# Substitutions in a minibinder against bacterial peptide deformylase

The surface that this binder covered on bacterial peptide deformylase ran from a helix near the target's N terminus, across several loops rich in hydrophobic side chains, to a stretch near its C terminus. The 94-residue minibinder met it with two helices and adjoining loops. Nothing here was measured: every structure and every effect is a prediction.

Target sequence: MKSKPVSKDELQRNYVQRFLDDLVDTCIAANGAGIAAPQVGINRQIIIVNLEKPNSRYPDREGYPTTIAINPVVKHMSKNLSSDWEGDLSFGLRGLVPRPESCEIHFWDRQGRDRKIKLSGFVARVFQHEIDHLHGILLIDRVKHKETICEVSEWQKYWGDRKSLPEPIGDPYKFPEEL

Starting binder: DDDDDFLSPEEFFENFLEYNKAQTKKFDEIVEIIRKNGGKISKKSFKKKLKKRDYIILRLQKRFFGGDEDLFEELEKKIEKEFDDDFDDDFDDD

Folding the sequences together gives this model.
């Protein structure tokens, strides 16, 4: 379940770089906000975040350049949490997930260069969602209010027209140490 | 040049199946939670989505490993078998 880190030697190989391109293409073809390599059978610490504008799936959300993150680690998570809807295209499920409002992500870019980015809001949520996959953690493992777990088709019937949520932004949520 | 530790086809498929088994074991929990809260979920529709995902991923792997067609035929047959024979024991047909 837990993924293995990528070495710099591995990252320099042409077929690994080609895999990264095709993982991006797979994410885009699935119209996903991101994808992690374990979801395609590669048990390695690689994620893609695909939030570049224009974005038909999230037209009203903050955009972010398409990002390949190698060996990513979540740092400096804020104590305050916010809850928002998350989905997983692989399973067609949605749920209301509490997460730190802000965090810092440390990772290698595809050239093996160290990167540190400070994120908040929706973009921070997407990065944390994809990094969870590297640890075998699903959005359903983090949903606080289990009644919010539903199929996408049921989400549109029940939640899509409603402006209220079962609970607003809640109290700080304690994260597992392995993130 | 495809014999790297990073992209071993056999290890890839084993990891893929392990990931999918973890997801499948959580399926009964997901169905129970949704139904207890008045929602609907189709086990048949969910199973179909998992199978479609597995074939998309297999096509991706054929593109990169580019090689042993007999191995990829074997993997394809394992996908079909998992959803036809072994999958039924863990799911309700509602």
């Amino acid at each position: 379940m837990k993924s293995k880190p990528v070495s710099k030697d591995e990252l320099q190989r042409n077929y690994v770089q080609r895999f990264l391109d095709d993982l991006v293409d797979t994410c885009i073809a699935a119209n996903g906000a991101g994808i992690a390599a374990p979801q395609v059978g590669i048990n390695r610490q690689i994620i893609i975040v695909n939030l570049e504008k224009p974005n038909s799936r999230y037209p009203d959300r903050e955009g972010y350049p398409t990002t390949i993150a190698i060996n990513p680690v979540v740092k400096h998570m804020s104590k305050n949490l916010s809850s928002d809807w998350e989905g997983d295209l692989s399973f067609g499920l949605r749920g209301l997930v509490p997460r730190p409002e802000s965090c810092e992500i440390h990772f290698w870019d595809r050239q093996g260069r160290d990167r540190k980015i400070k994120l908040s809001g929706f973009v921070a949520r997407v990065f944390q969602h994809e990094i969870d996959h590297l640890h075998g953690i699903l959005l359903i493992d983090r949903v606080k209010h289990k009644e919010t777990i539903c199929e996408v088709s049921e989400w549109q019937k029940y939640w899509g027209d409603r402006k209220s949520l079962p609970e607003p932004i809640g109290d700080p949520y304690k994260f597992p140490e392995e993130l | 040049d495809d014999d790297d530790d990073f992209l071993s086809p056999e290890e890839f498929f084993e990891n893929f199946l392990e990931y999918n088994k973890a997801q499948t074991k959580k399926f009964d929990e997901i169905v129970e939670i949704i139904r207890k809260n008045g929602g609907k979920i189709s086990k048949k529709s969910f199973k179909k989505k998992l199978k479609k995902r597995d074939y998309i991923i297999l096509r991706l792997q054929k593109r990169f490993f580019g090689g042993d067609e007999d191995l990829f035929e074997e993997l394809e047959k394992k996908i079909e078998k998992e959803f036809d024979d072994d999958f039924d024991d863990d799911f309700d047909d509602d």

At the outset, the binder's N-terminal loop lay against target Y15 and I42. Its first helix passed target F91, I140 and I149, and its second passed target S90, V40 and D22. Each design added binder substitutions to the best design so far.

Design 1. After L60→M and Q61→H, both in the second helix, the predicted affinity was higher. M60 kept leucine's contacts with target D22 and V40 and also reached F19 and L23, as suits a longer, flexible side chain. H61 preserved a hydrogen bond to the target V40 backbone and added packing against I42. Either could have helped, and both were carried forward.

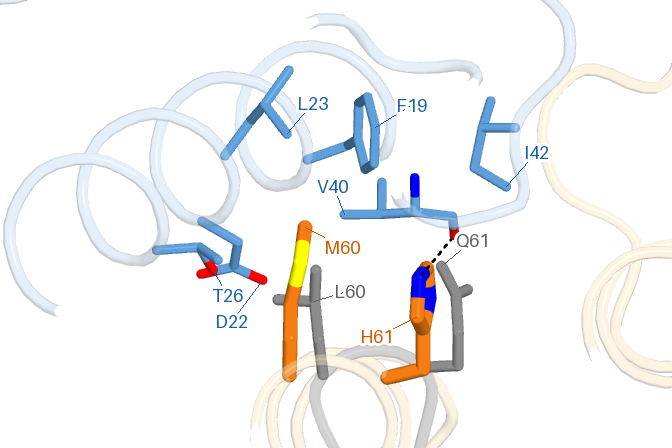
L60→M and Q61→H beside target F19, D22, L23, V40 and I42, with old side chains gray, new ones orange and target residues blue. In every panel, a dashed line is a polar contact in that particular model; the text follows the consensus of the predictions, so the two can differ.

Design 2. With F6→L, I41→N and F46→M, binding was expected to decrease relative to the best design so far. No reliable pose emerged. F6 had rested on target Y15, V16, F19 and I42, I41 on E151, and F46 on F91 and L93. Weakening three separate hydrophobic contacts at once may have been too much.

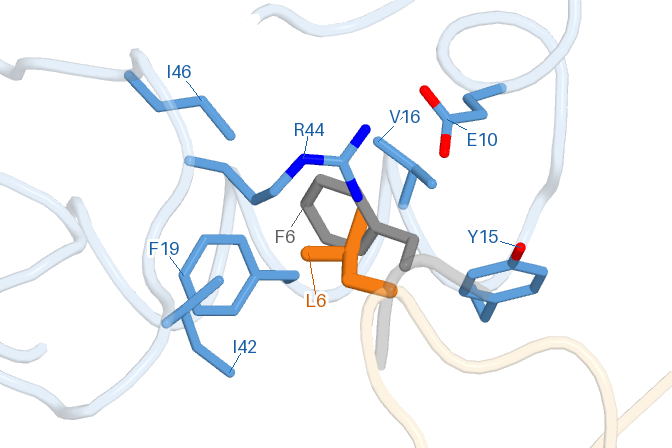
F6→L near target Y15, V16, F19 and I42.

Design 3. With K26→I, K49→M and L50→F, predicted binding went down sharply, and the binder could not be placed with confidence. K26, in the first helix, had packed against target F91, L138 and I140 while forming a salt bridge with D141, which isoleucine cannot do. K49 had touched target G92 and L50 had grazed S90 and F91, so the blame could not be assigned.

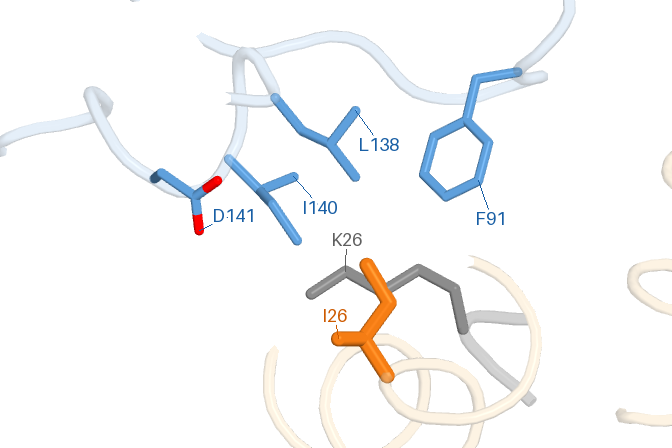
K26→I near target F91, L138, I140 and D141.

Design 4. The pair D2→N and D5→E was predicted to be affinity-neutral and was not kept. In the N-terminal loop, D2 had no lasting contact and D5 only brushed target R44. Neither replacement settled on the target.

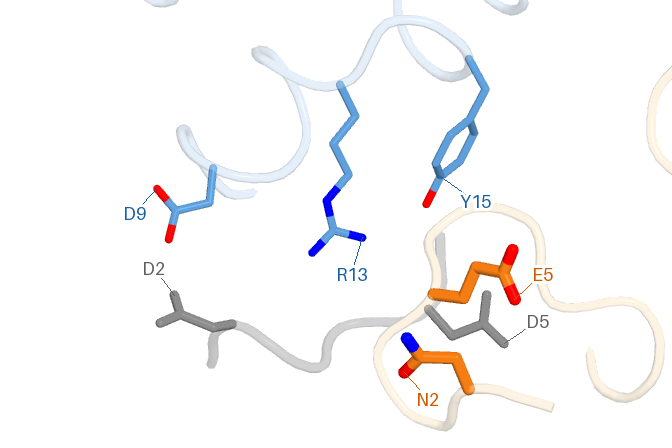
D5→E and D2→N near target D9, R13 and Y15.

Design 5. In modelled binding, Q23→L presumably left the binder on par with the best design so far. Both side chains packed from the first helix against target F91, so extra hydrophobicity apparently bought nothing. Glutamine stayed.

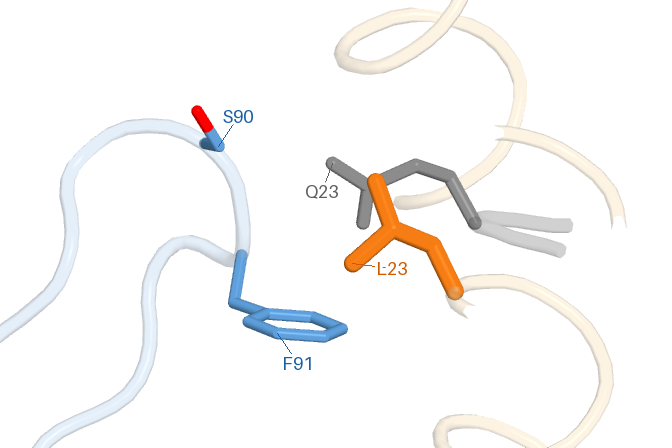
Q23→L near target S90 and F91.

Design 6. After F12→V, R53→F and D93→N, the computed affinity was higher, and all three were kept. F12, in the first helix, had only grazed target V40, whereas the smaller valine packed against G41 and I42. F53, in the second, extended arginine's contact with target S90 to A30 and L89, a patch suited to a nonpolar ring. N93 stayed off the target. Snugger packing at 12 and 53 plausibly outweighed some contacts lost by the N-terminal loop.

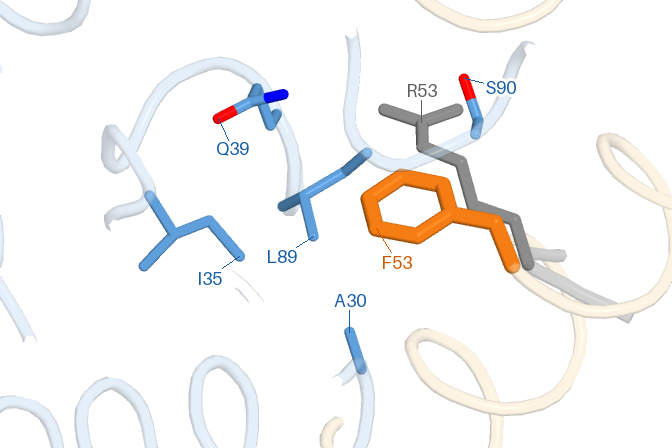
R53→F near target A30, L89 and S90.

Design 7. With F16→W, Y19→S and G38→M, binding was expected to fall far below that of the best design so far, and no dependable pose was found. In the first helix, F16 had lain on target V40 and Y19 on P38 and Q39, while loop residue G38 had skimmed Y158. Enlarging one ring, removing another or losing glycine's flexibility could each have spoiled the fit.

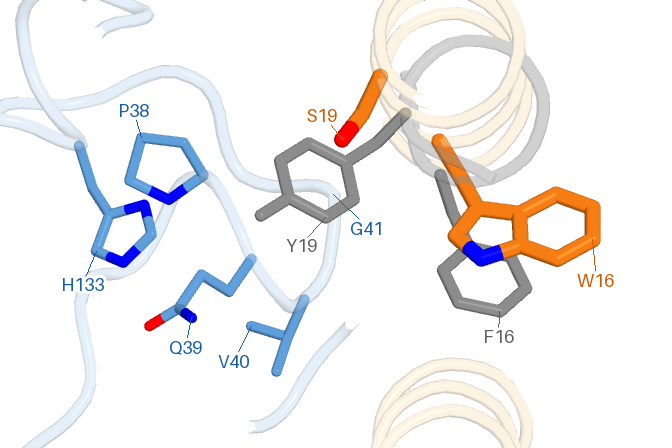
Y19→S and F16→W near target P38, Q39 and V40.

Design 8. With D4→E, F6→Q and F46→V, predicted binding stayed put, and none was adopted. E4 had no stable partner, Q6 traded phenylalanine's contacts with target I42 and R44 for Y15, and V46 nearly lost F91. Neither ring seemed indispensable in this background.

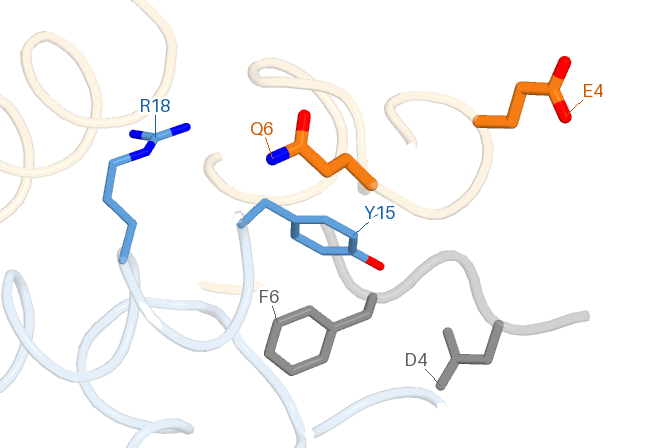
F6→Q and D4→E near target Y15 and R18, with the old binder laid onto the new pose.

Design 9. The set I33→W, S45→R and F64→L was computed to be affinity-neutral and was dropped. W33 exchanged target I149 for E147, and R45 formed a salt bridge with target E151. L64, in the second helix, kept target F19 but lost Y15 and R18. Gains and losses may have cancelled.

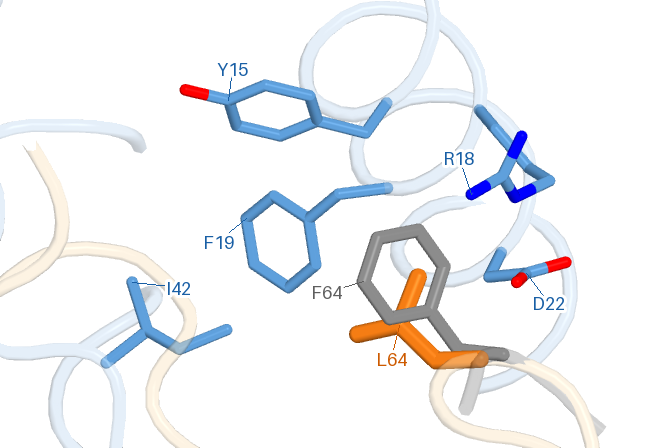
F64→L near target Y15, R18 and F19.

Design 10. L7→F and V12→L made the binder far inferior to the best design so far in predicted binding. F7 broadened the loop's contact from target Y15 to F19 and I42, but L12 barely reached G41 and I42, where valine had packed. The looser fit at 12 was the likelier cost, though it was not tested alone.

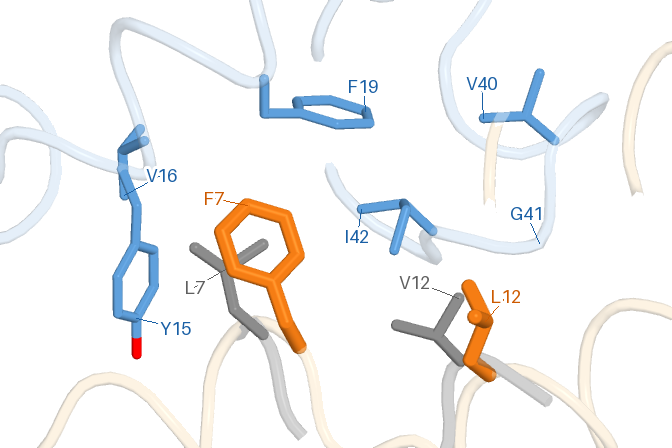
L7→F and V12→L near target Y15, F19, G41 and I42.

Design 11. After N37→Y, L50→F, F53→M and F64→W, the predicted affinity was much lower. Y37 added target K146, F50 packed against target S90, and M53 lost S90 while keeping A30 and L89. W64 touched the same residues as phenylalanine. These modest shifts did not explain so large a drop.

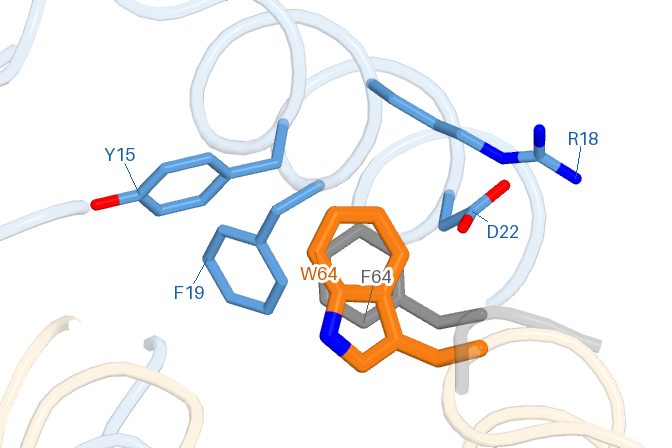
F64→W near target Y15, R18 and F19.

Design 12. With F6→Q, L7→F, G39→K and F64→M, binding was expected to increase, and all four were carried forward. Q6 left target I42 and R44, while F7 covered Y15, F19 and I42, apparently taking over as the loop's hydrophobic anchor. Where glycine had made no lasting contact, K39 hydrogen-bonded to the target E147 backbone and packed against Y158. M64 lay on target F19 and D22. No single substitution could be credited, but the result pointed further toward V12→L as the trouble in design 10.

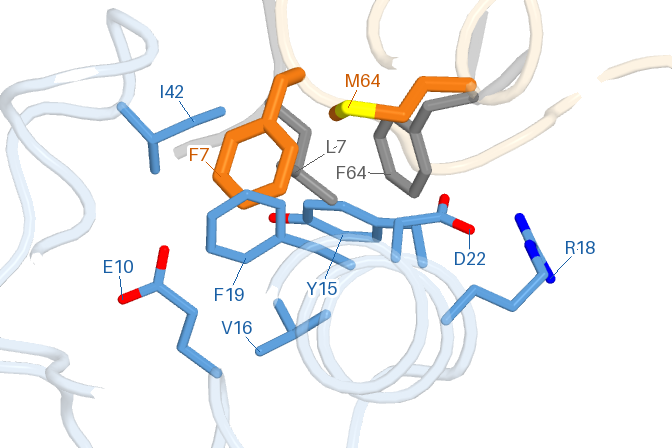
F64→M and L7→F near target Y15, F19, D22 and I42.

Design 13. With S42→D, F46→W, K49→Q and M60→N, modelled binding went down. D42 made a backbone hydrogen bond to target E151, W46 bonded to the F91 backbone, and Q49 loosened from G92. N60 bonded to target T26 but gave up F19, D22, L23 and V40, and binder F27 left target F91 and L93. The new hydrogen bonds probably could not repay that lost packing.

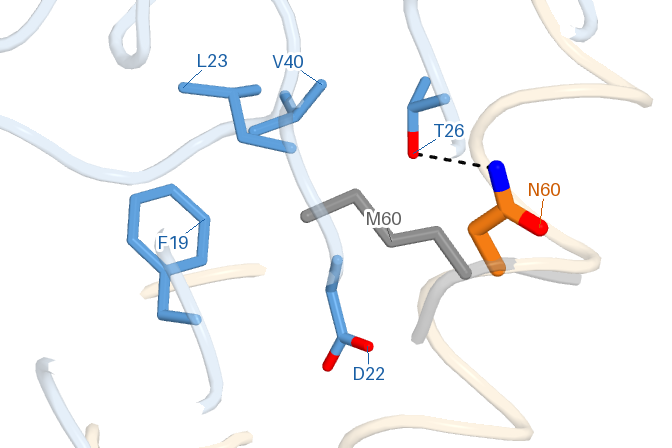
M60→N near target F19, D22, L23, T26 and V40.

Design 14. H61→F was predicted to be affinity-enhancing and was kept. The phenyl ring packed against target V40 in place of histidine's hydrogen bond to its backbone, and binder R63 regained a salt bridge with target D22. Nonpolar contact seemed to serve this site better than the bond had.

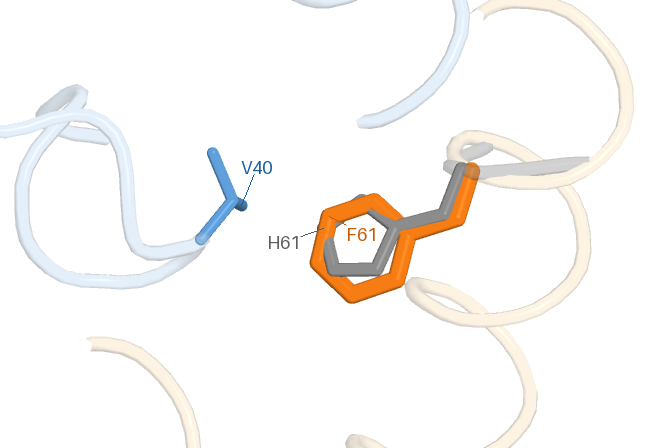
H61→F beside target V40.

Design 15. In computed binding, F61→Y left the binder far inferior to the best design so far. Tyrosine still packed against target V40 and restored the backbone hydrogen bond. Elsewhere, binder Y19 lost its bond to target H133, and binder Q6 and K26 lost packing. Accommodating the hydroxyl may have shifted the binder.

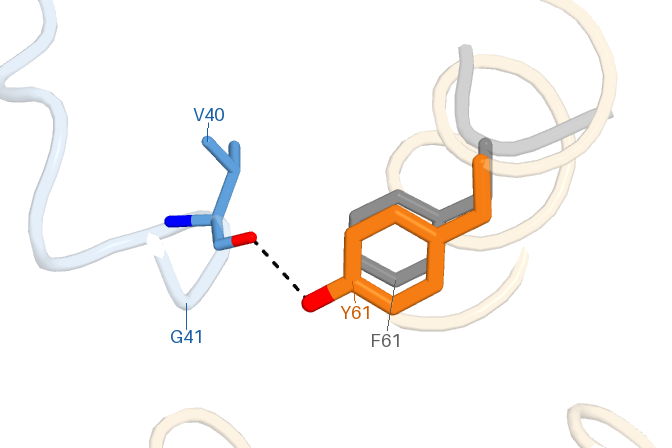
F61→Y near target V40 and G41.

Design 16. After I30→M, I41→V and F65→Y, the predicted affinity was about the same, so none was kept. M30 spread from target I149 to F91, L93 and I140, V41 loosened from target E151, and Y65 stayed clear. Broader contact from the first helix brought no net gain.

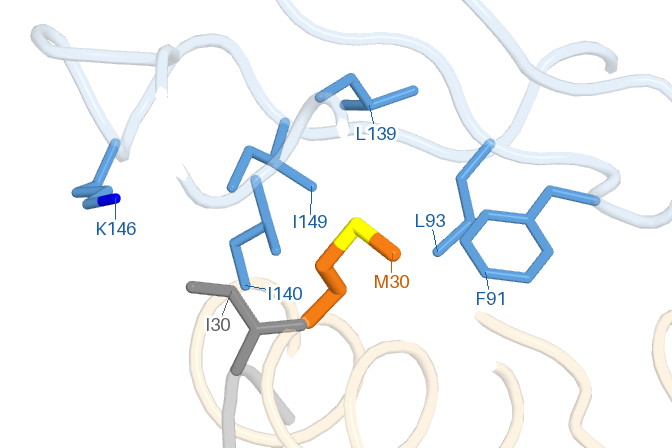
I30→M near target F91, L93, I140 and I149.

Design 17. With Q6→E, K26→P and L50→H, binding was expected to decrease relative to the best design so far. E6 loosened from target Y15, and H50 bonded to the target S90 backbone. P26 lost lysine's packing on target L138 and I140 and its salt bridge with D141. Proline also tends to disrupt helices, making it the main suspect.

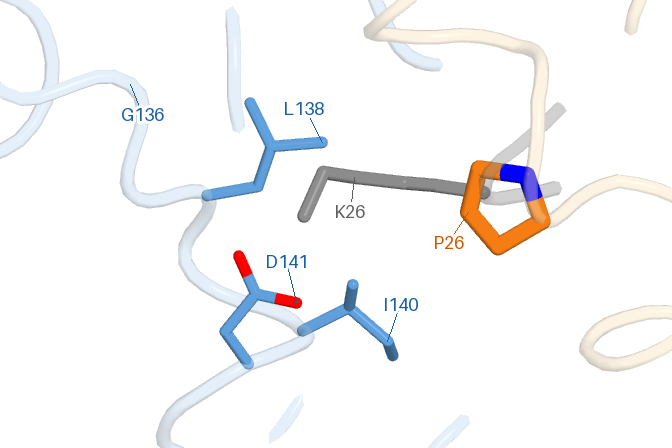
K26→P near target L138, I140 and D141.

Design 18. With D1→S, Q6→E, F53→R and F61→L, predicted binding went down steeply. S1 lost a faint contact with target R13, while E6 stayed on Y15. R53 hydrogen-bonded to target S90 but abandoned I35 and L89, and L61 scarcely reached V40. Removing both rings from the second helix was the probable cause.

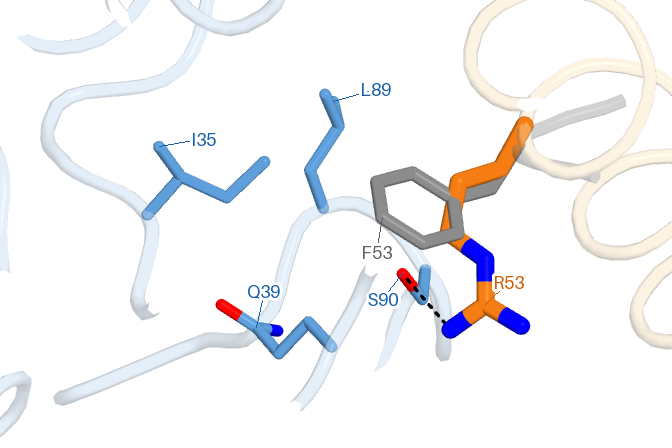
F53→R near target I35, L89 and S90.

Design 14 was the best overall, with a confidently modelled interface and far better predicted binding than the start. It carried F6→Q, L7→F, F12→V, G39→K, R53→F, L60→M, Q61→F, F64→M and D93→N.

Final binder: DDDDDQFSPEEVFENFLEYNKAQTKKFDEIVEIIRKNGKKISKKSFKKKLKKFDYIILRMFKRMFGGDEDLFEELEKKIEKEFDDDFDDDFDND

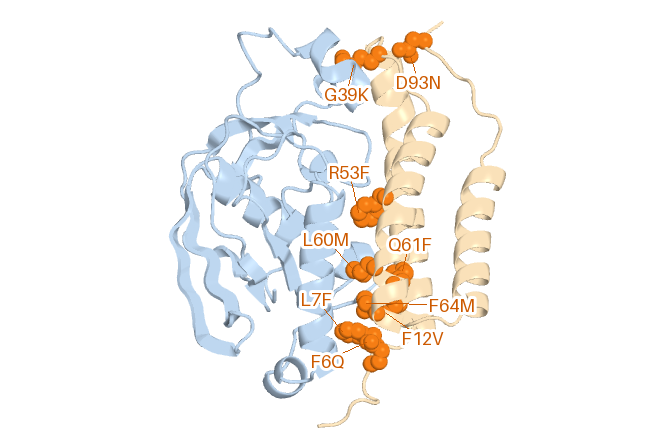
The final complex, with the target pale blue, the binder pale orange and side chains that differ from the start as orange spheres.

For this target, the predictions favored well-fitted nonpolar side chains along the second helix: phenylalanine at 53 against target I35 and L89, methionine at 60 and 64 against F19, and phenylalanine at 61 against V40. Nearer the binder's N terminus, they favored phenylalanine at 7 and a compact valine at 12 around target I42, with the rings of F16 and Y19 retained. Lysines suited position 26, opposite target D141, and position 39, beside E147 and Y158. Only the preference at 61 was isolated by single substitutions.

The predictions argued against tyrosine at 61 and, less directly, against leucine at 12, phenylalanine at 50, losing K26, and polar replacements at 53 or 60. Designs that traded hydrophobic packing for a new hydrogen bond tended to fare worse.